Minibinder mutations against a sterol-binding protein

A phenylalanine set among methionines marks this largely helical site on the sterol-binding protein of Hyphomonas pacifica. The binder is an 85-residue minibinder. Every structure and every effect on binding here is computed, not measured.

Target sequence: MDLAELTAKADSAVEPGGDFTKKVKFDFGDVGKLFIDGAAGKADNSDGDADATIKVTWDDFVKIAQGAMDPTMAFMQGKLKVEGDMSVAMQLQSLMKKFA

Starting design: SEEEDARARADIRRLAEYLEEGVSRYVVREYGLSEEARERLKAILRERFGEVIERNPVAELIELIRKEFARVVAEFLKAEREARQ

This is the structural model for those sequences.
Amino acid sequence: MDLAELTAKADSAVEPGGDFTKKVKFDFGDVGKLFIDGAAGKADNSDGDADATIKVTWDDFVKIAQGAMDPTMAFMQGKLKVEGDMSVAMQLQSLMKKFA
Amino acid sequence: SEEEDARARADIRRLAEYLEEGVSRYVVREYGLSEEARERLKAILRERFGEVIERNPVAELIELIRKEFARVVAEFLKAEREARQ
């Protein structure tokens, strides 16, 4: 799975009027970004302002998405870095299940 | 400002509760420990994270929580292993 495939899945999975209404940005470094606008029900690869930014390598993100790495442990190990609204970041585990 | 710091500290208290739940669940599952052991670990984490959060500058809290987590889990697993002998 590459970023373009993830972005398409996220865009399909996030619906207007759902539980997640904030803006979150995943920063995968050189690989690119995933920007999710929960209120608009959209996802793309833009570098916009978000309520929370999650910095993680692409390889680590893929492991988390595959269930090979626990996201709480990844955070405690410094593999996930959170900027902005921490409460938004805490909602991401349930959001990420929708991308699977 | 004092108000921004107070809000950030409150947010970090909520994060700590989330981490206590996730970490205790992961460690117990990973090492095949009992639910009673999970409750003991969660209680220890709550106490130790609480001390870190209330006694330190907000800017240092995430890294100090990470350090305290590593120490608590190492100590806890050692004590559980010795209790089984």

At the start, binder L15 and L19 on helix 1 and I62 on helix 3 gather around that phenylalanine, target F75. Binder F69 lies against target M73 and M76, and binder R66 hydrogen-bonds to the target backbone. All mutations are in the binder, and each mutant is made from and compared with the working design, the best so far.

Following L15F/I62L, the complex shows improved predicted binding. F15 keeps the leucine's contacts with target F75, M86 and M90 and adds A89, while L62 reaches target M86 as well as F75. Nearby, helix 1 gains contacts with target T72, though binder Y18 loses its hydrogen bond to target Q93. The pair probably fills the hydrophobic patch more fully, and this mutant becomes the working design.

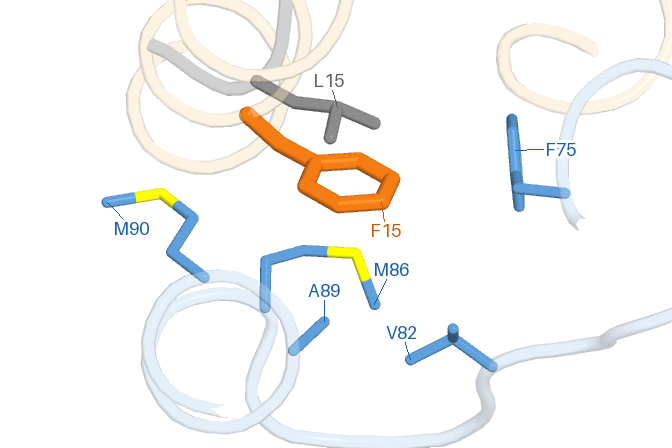
L15F beside target F75, M86, A89 and M90, with the old side chain gray, the new one orange and target residues blue. Each close-up shows one of several predicted models, with close polar atoms joined by dashes; some don't hold up in repeat predictions, and the text doesn't count them.

With V23I/Y26F on helix 1, predicted affinity falls far below the working design's. V23 touches target T72, M73 and M76 and makes a backbone hydrogen bond with T72; I23 keeps only M76. F26 meets target M73 as the tyrosine does, so the larger side chain at 23 may be the poorer fit.

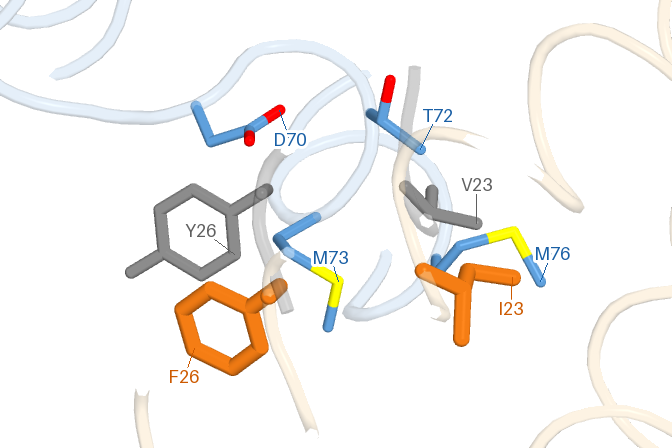
V23I/Y26F with target D70, T72, M73 and M76.

The verdict on R14Q/I65V is greatly reduced predicted binding. R14 only grazes target M90, while I65 on helix 3 rests against target M76. Valine may be too short to keep that contact, but the mutant cannot be placed reliably on the target.

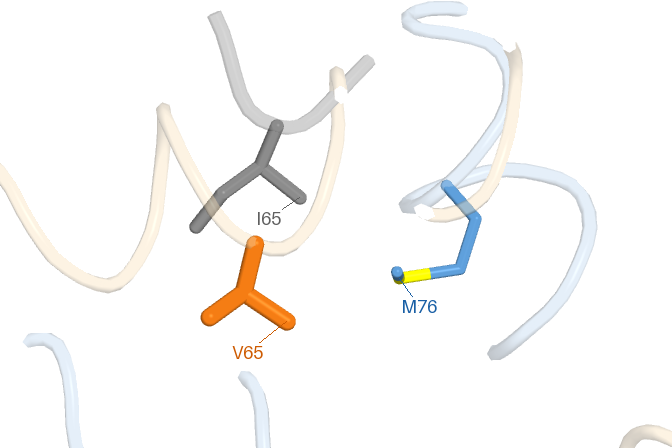
I65V beside target M76.

The thing to know about I12R/Y26A is that it sharply weakens the modelled interaction. Arginine brings a charge to where I12 brushes target M86, and alanine removes the ring lying on target M73. Either could be costly, and no dependable complex emerges to distinguish them.

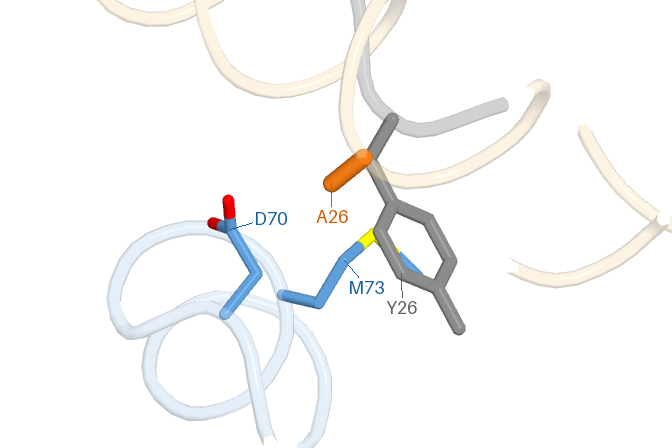
Y26A near target D70 and M73.

After D11I/F69I, predicted binding is severely impaired. D11 touches target M86 and sits near the like charge of target D85, while F69 spans target M73 and M76. The mutant's placement is uncertain, but any relief from removing the acid seems outweighed, perhaps by a branched isoleucine fitting poorly at 69.

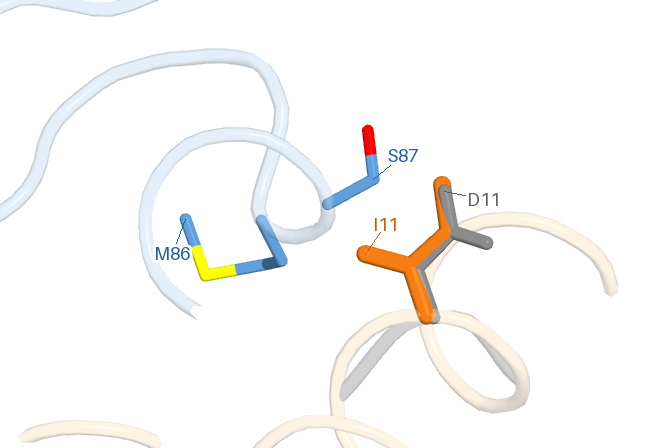
D11I laid onto the earlier design's pose, with target M86 and S87.

Mutant F15D/L62N has far lower computed affinity than the working design. F15 and L62 both contact target F75 and M86, and their replacements yield no trustworthy pose. Burying an acid and an amide against this nonpolar surface would probably strip their water without supplying polar partners.

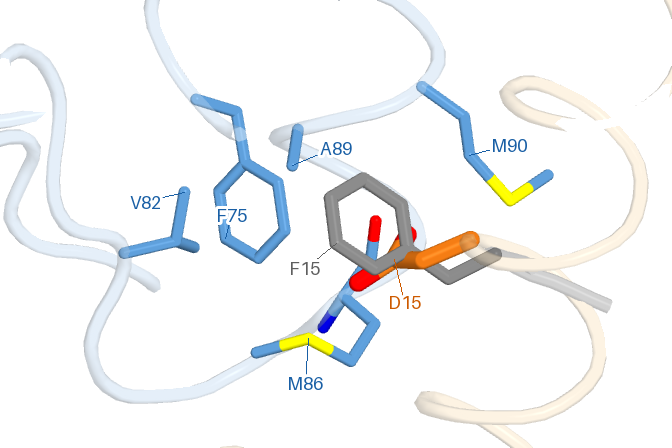
F15D laid onto the earlier design's pose, among target F75, M86, A89 and M90.

For Y18V/G22H, the verdict is much poorer predicted binding. Where glycine only skims target D70 and T72, H22 hydrogen-bonds to the first and leans on the second. However, V18 gives up the tyrosine's contacts with target T72 and M90, and binder L19 and V23 also lose T72. The new hydrogen bond apparently cannot repay those losses.

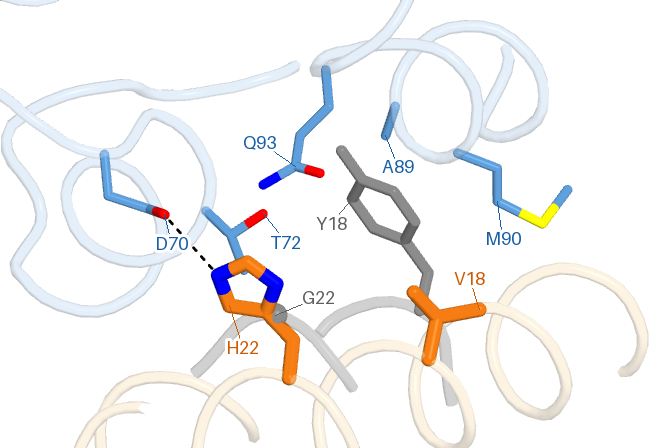
Y18V/G22H with target D70, T72, M90 and Q93.

R14V/L62I greatly weakens the predicted interaction. V14 sits more firmly on target M90 than arginine does, but I62 loses target M86, and helix 1 gives up contacts with target T72. These contacts first appeared with L15F/I62L, which suggests that leucine's shape at 62 helps seat the binder.

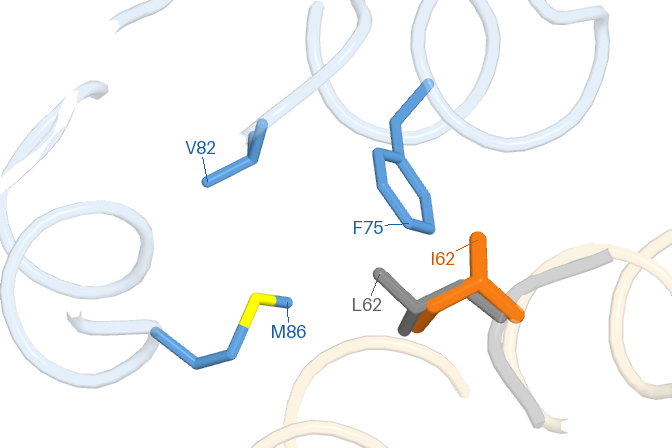
L62I beside target F75, V82 and M86.

Following F15I/V23S, the modelled complex shows badly impaired binding. The mutations remove the ring against target F75, M86, A89 and M90 and put a small polar group where valine meets target T72, M73 and M76. Lost hydrophobic surface is a plausible cause, though the new contacts are unresolved.

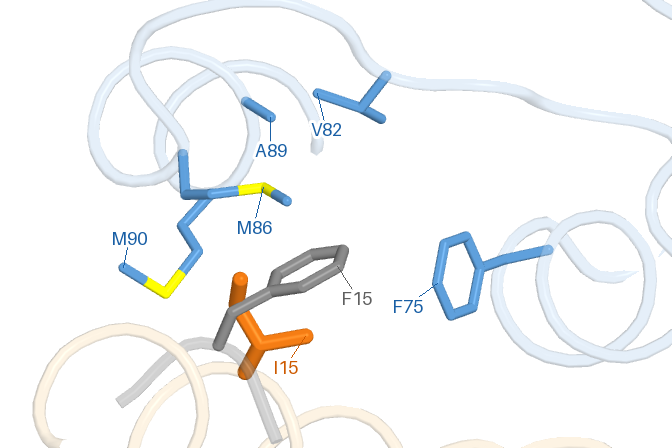
F15I among target F75, M86, A89 and M90.

With V23Y/L62K, expected affinity drops steeply. Tyrosine is much bulkier than the valine beside target T72, and lysine brings a charge to the leucine's place against target F75 and M86. Crowding and charge burial are both possible, with no reliable pose to check.

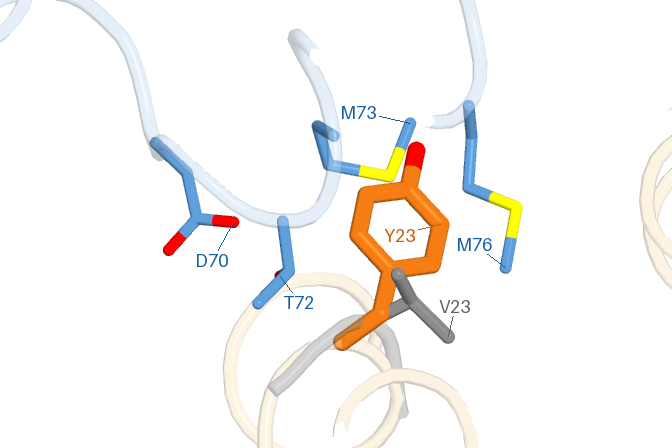
V23Y laid onto the earlier design's pose, near target T72, M73 and M76.

The verdict on Y18F/Y26H is essentially unchanged predicted binding. F18 retains target T72 and M90, and H26 retains target M73. Other rings seem able to do the tyrosines' work here without their hydroxyls. The working design stays as it is.

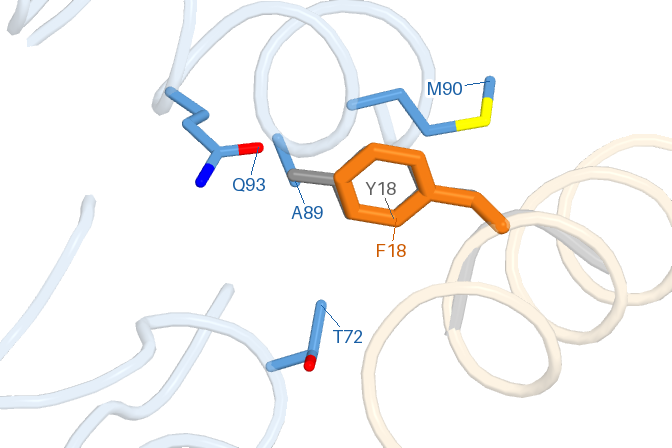
Y18F with target T72, A89, M90 and Q93.

The point about R14K/Y26W is that it weakens the computed interaction. K14 is as marginal to target M90 as arginine. W26 keeps target M73 and adds D70, but the backbone hydrogen bond between binder V23 and target T72 disappears, perhaps because the larger ring nudges helix 1.

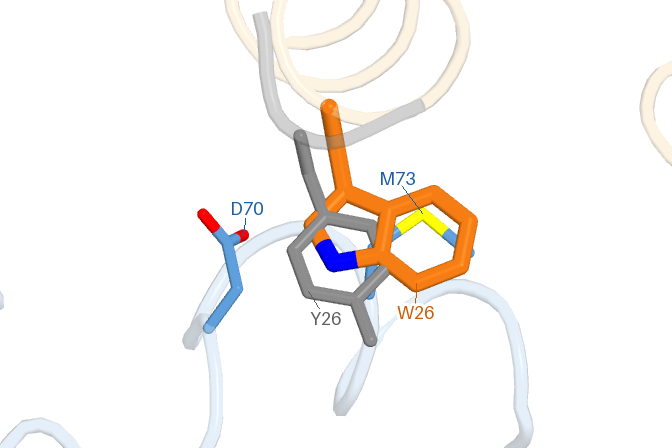
Y26W beside target D70 and M73.

After F49M/F69K, the complex shows much weaker predicted binding. F49 on helix 2 and F69 both contact target M76, and F69 also reaches target M73. The mutant has no convincing placement, and a charged lysine likely suits these methionines poorly, though losing the ring at 49 may matter too.

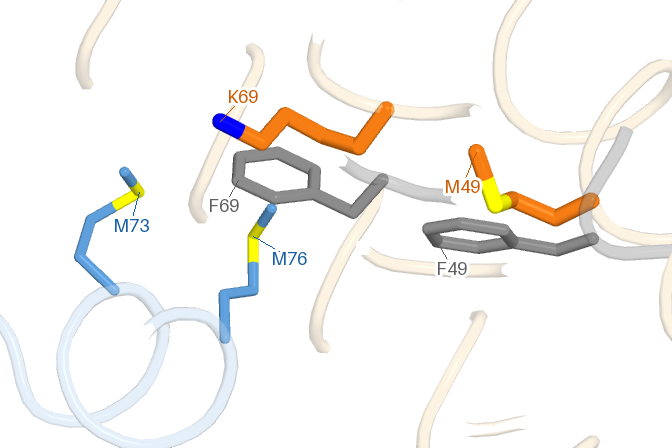
F49M/F69K near target M73 and M76.

Mutant I65M/R66M falls far below the working design in predicted affinity. I65 touches target M76, while R66 lies along target F75, M76 and G78 and hydrogen-bonds to the backbone of F75 and L80. A methionine side chain cannot donate those bonds, a possible explanation that the uncertain pose leaves unconfirmed.

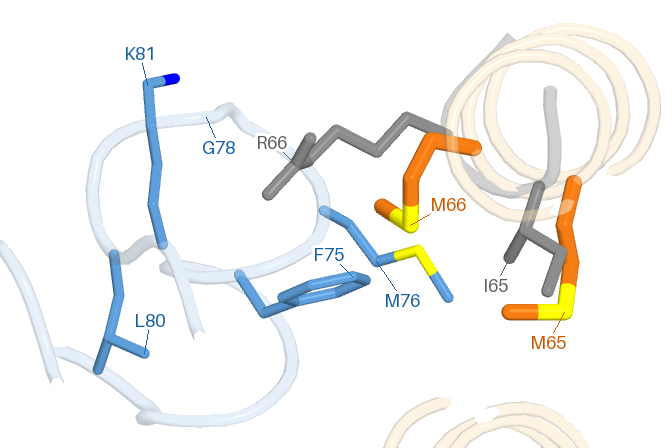
I65M/R66M laid onto the earlier design's pose, with target F75, M76, G78 and L80.

The verdict on Y26H/F69L is improved predicted binding. H26 touches target D70 as well as M73, and L69 keeps only target M76. Binder Y18 trades target M90 for a hydrogen bond to Q93, and binder R66 gains one to the backbone of target M76, while binder F15 and L19 lose target A89 and M76 respectively. Since Y26H changes little alongside Y18F, the smaller leucine may be what lets the interface resettle. Both mutations enter the working design.

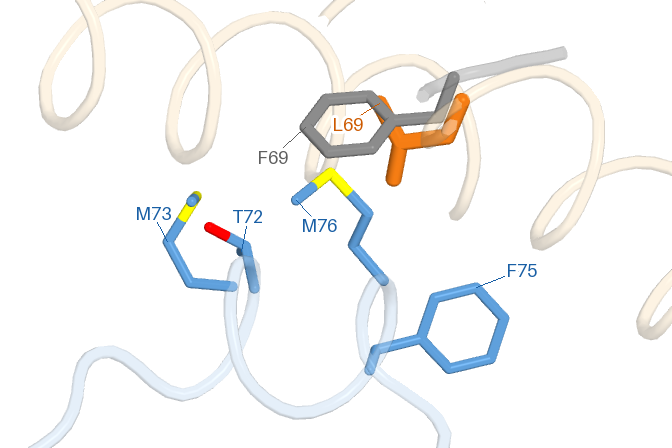
F69L with target T72, M73, F75 and M76.

F15I/L69V strongly weakens the modelled interaction. F15 contacts target F75, M86 and M90, and L69 contacts target M76. Both replacements are smaller and branch close to the backbone, so they may fall short, but the mutant's position cannot be pinned down.

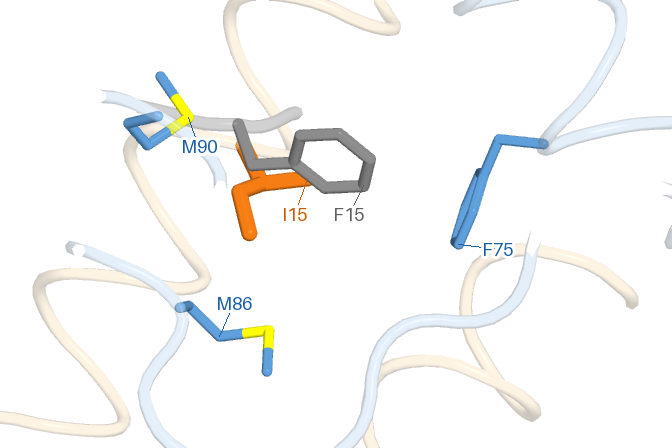
F15I beside target F75, M86 and M90.

Following R25Y/L69F, predicted binding is impaired. R25 just reaches target D70, whereas Y25 finds no lasting partner. F69 regains target M73 and the earlier packing returns, at the cost of the hydrogen bonds to target Q93 and the M76 backbone. This reversal supports leucine at 69, although R25Y may contribute.

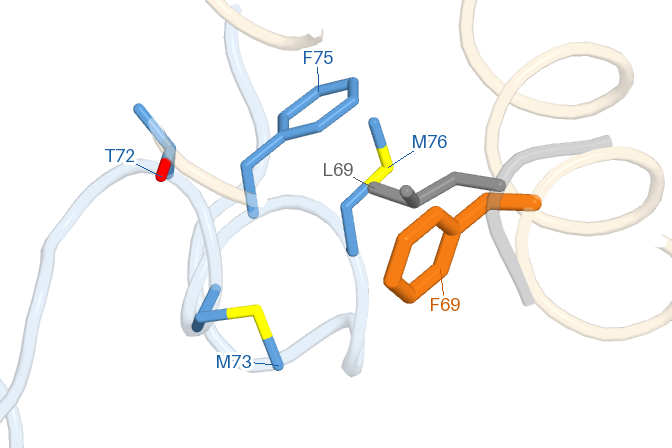
L69F with target T72, M73, F75 and M76.

With R7K/V27I on helix 1, predicted affinity rises above the working design's. R7 has no consistent target contact, but K7 forms a salt bridge with target D85 and a hydrogen bond to S87. I27 touches target M73 as valine does. The new polar contacts are the likelier cause, though neither mutation is tested alone, and both are kept.

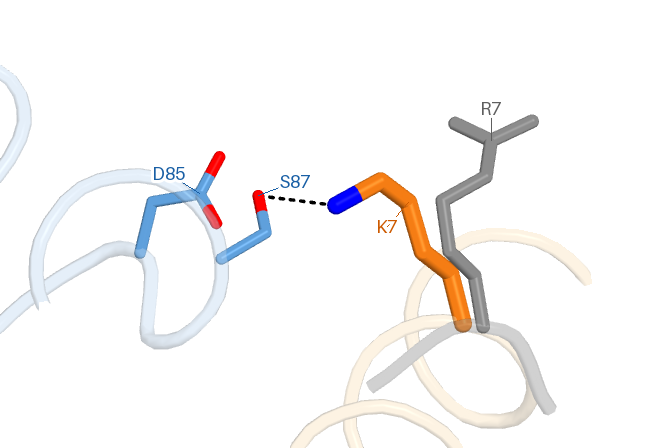
R7K beside target D85 and S87.

The best design overall carries R7K/L15F/Y26H/V27I/I62L/F69L and is predicted to bind far better than the start, with a confidently modelled interface.

Final design: SEEEDAKARADIRRFAEYLEEGVSRHIVREYGLSEEARERLKAILRERFGEVIERNPVAELLELIRKELARVVAEFLKAEREARQ

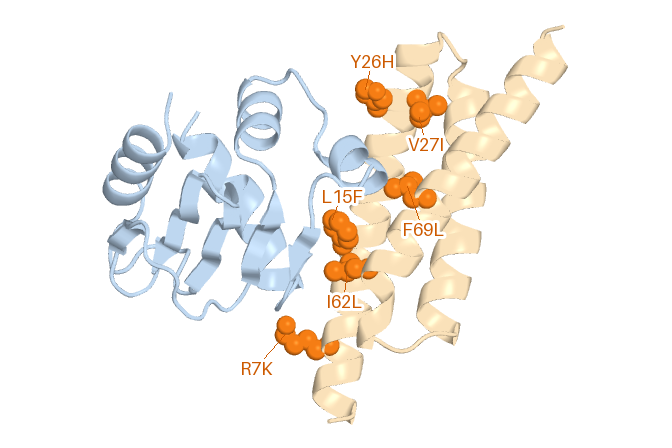
The whole final complex, with the target pale blue, the binder pale orange and side chains that differ from the start as orange spheres.

Against this target, the predictions favor a closely fitted hydrophobic face. Binder F15, L19 and L62 cover the patch formed by target F75, V82 and M86. An aromatic ring at binder 18 and a compact valine at 23 meet target T72, a modest ring at binder 26 and an aliphatic residue at 27 meet target M73, and binder L69 and V73 rest on target M76. At the edges, they favor lysine at binder 7 for target D85 and S87, and arginine at binder 66 for the target backbone.

Because the mutations come in pairs, individual preferences remain inferences. The predictions argue against charged or small polar residues at binder 15, 23, 62 and 69, extra bulk at 23, and isoleucine or valine at 15, 18, 62 and 69, where shape appears to matter along with hydrophobicity.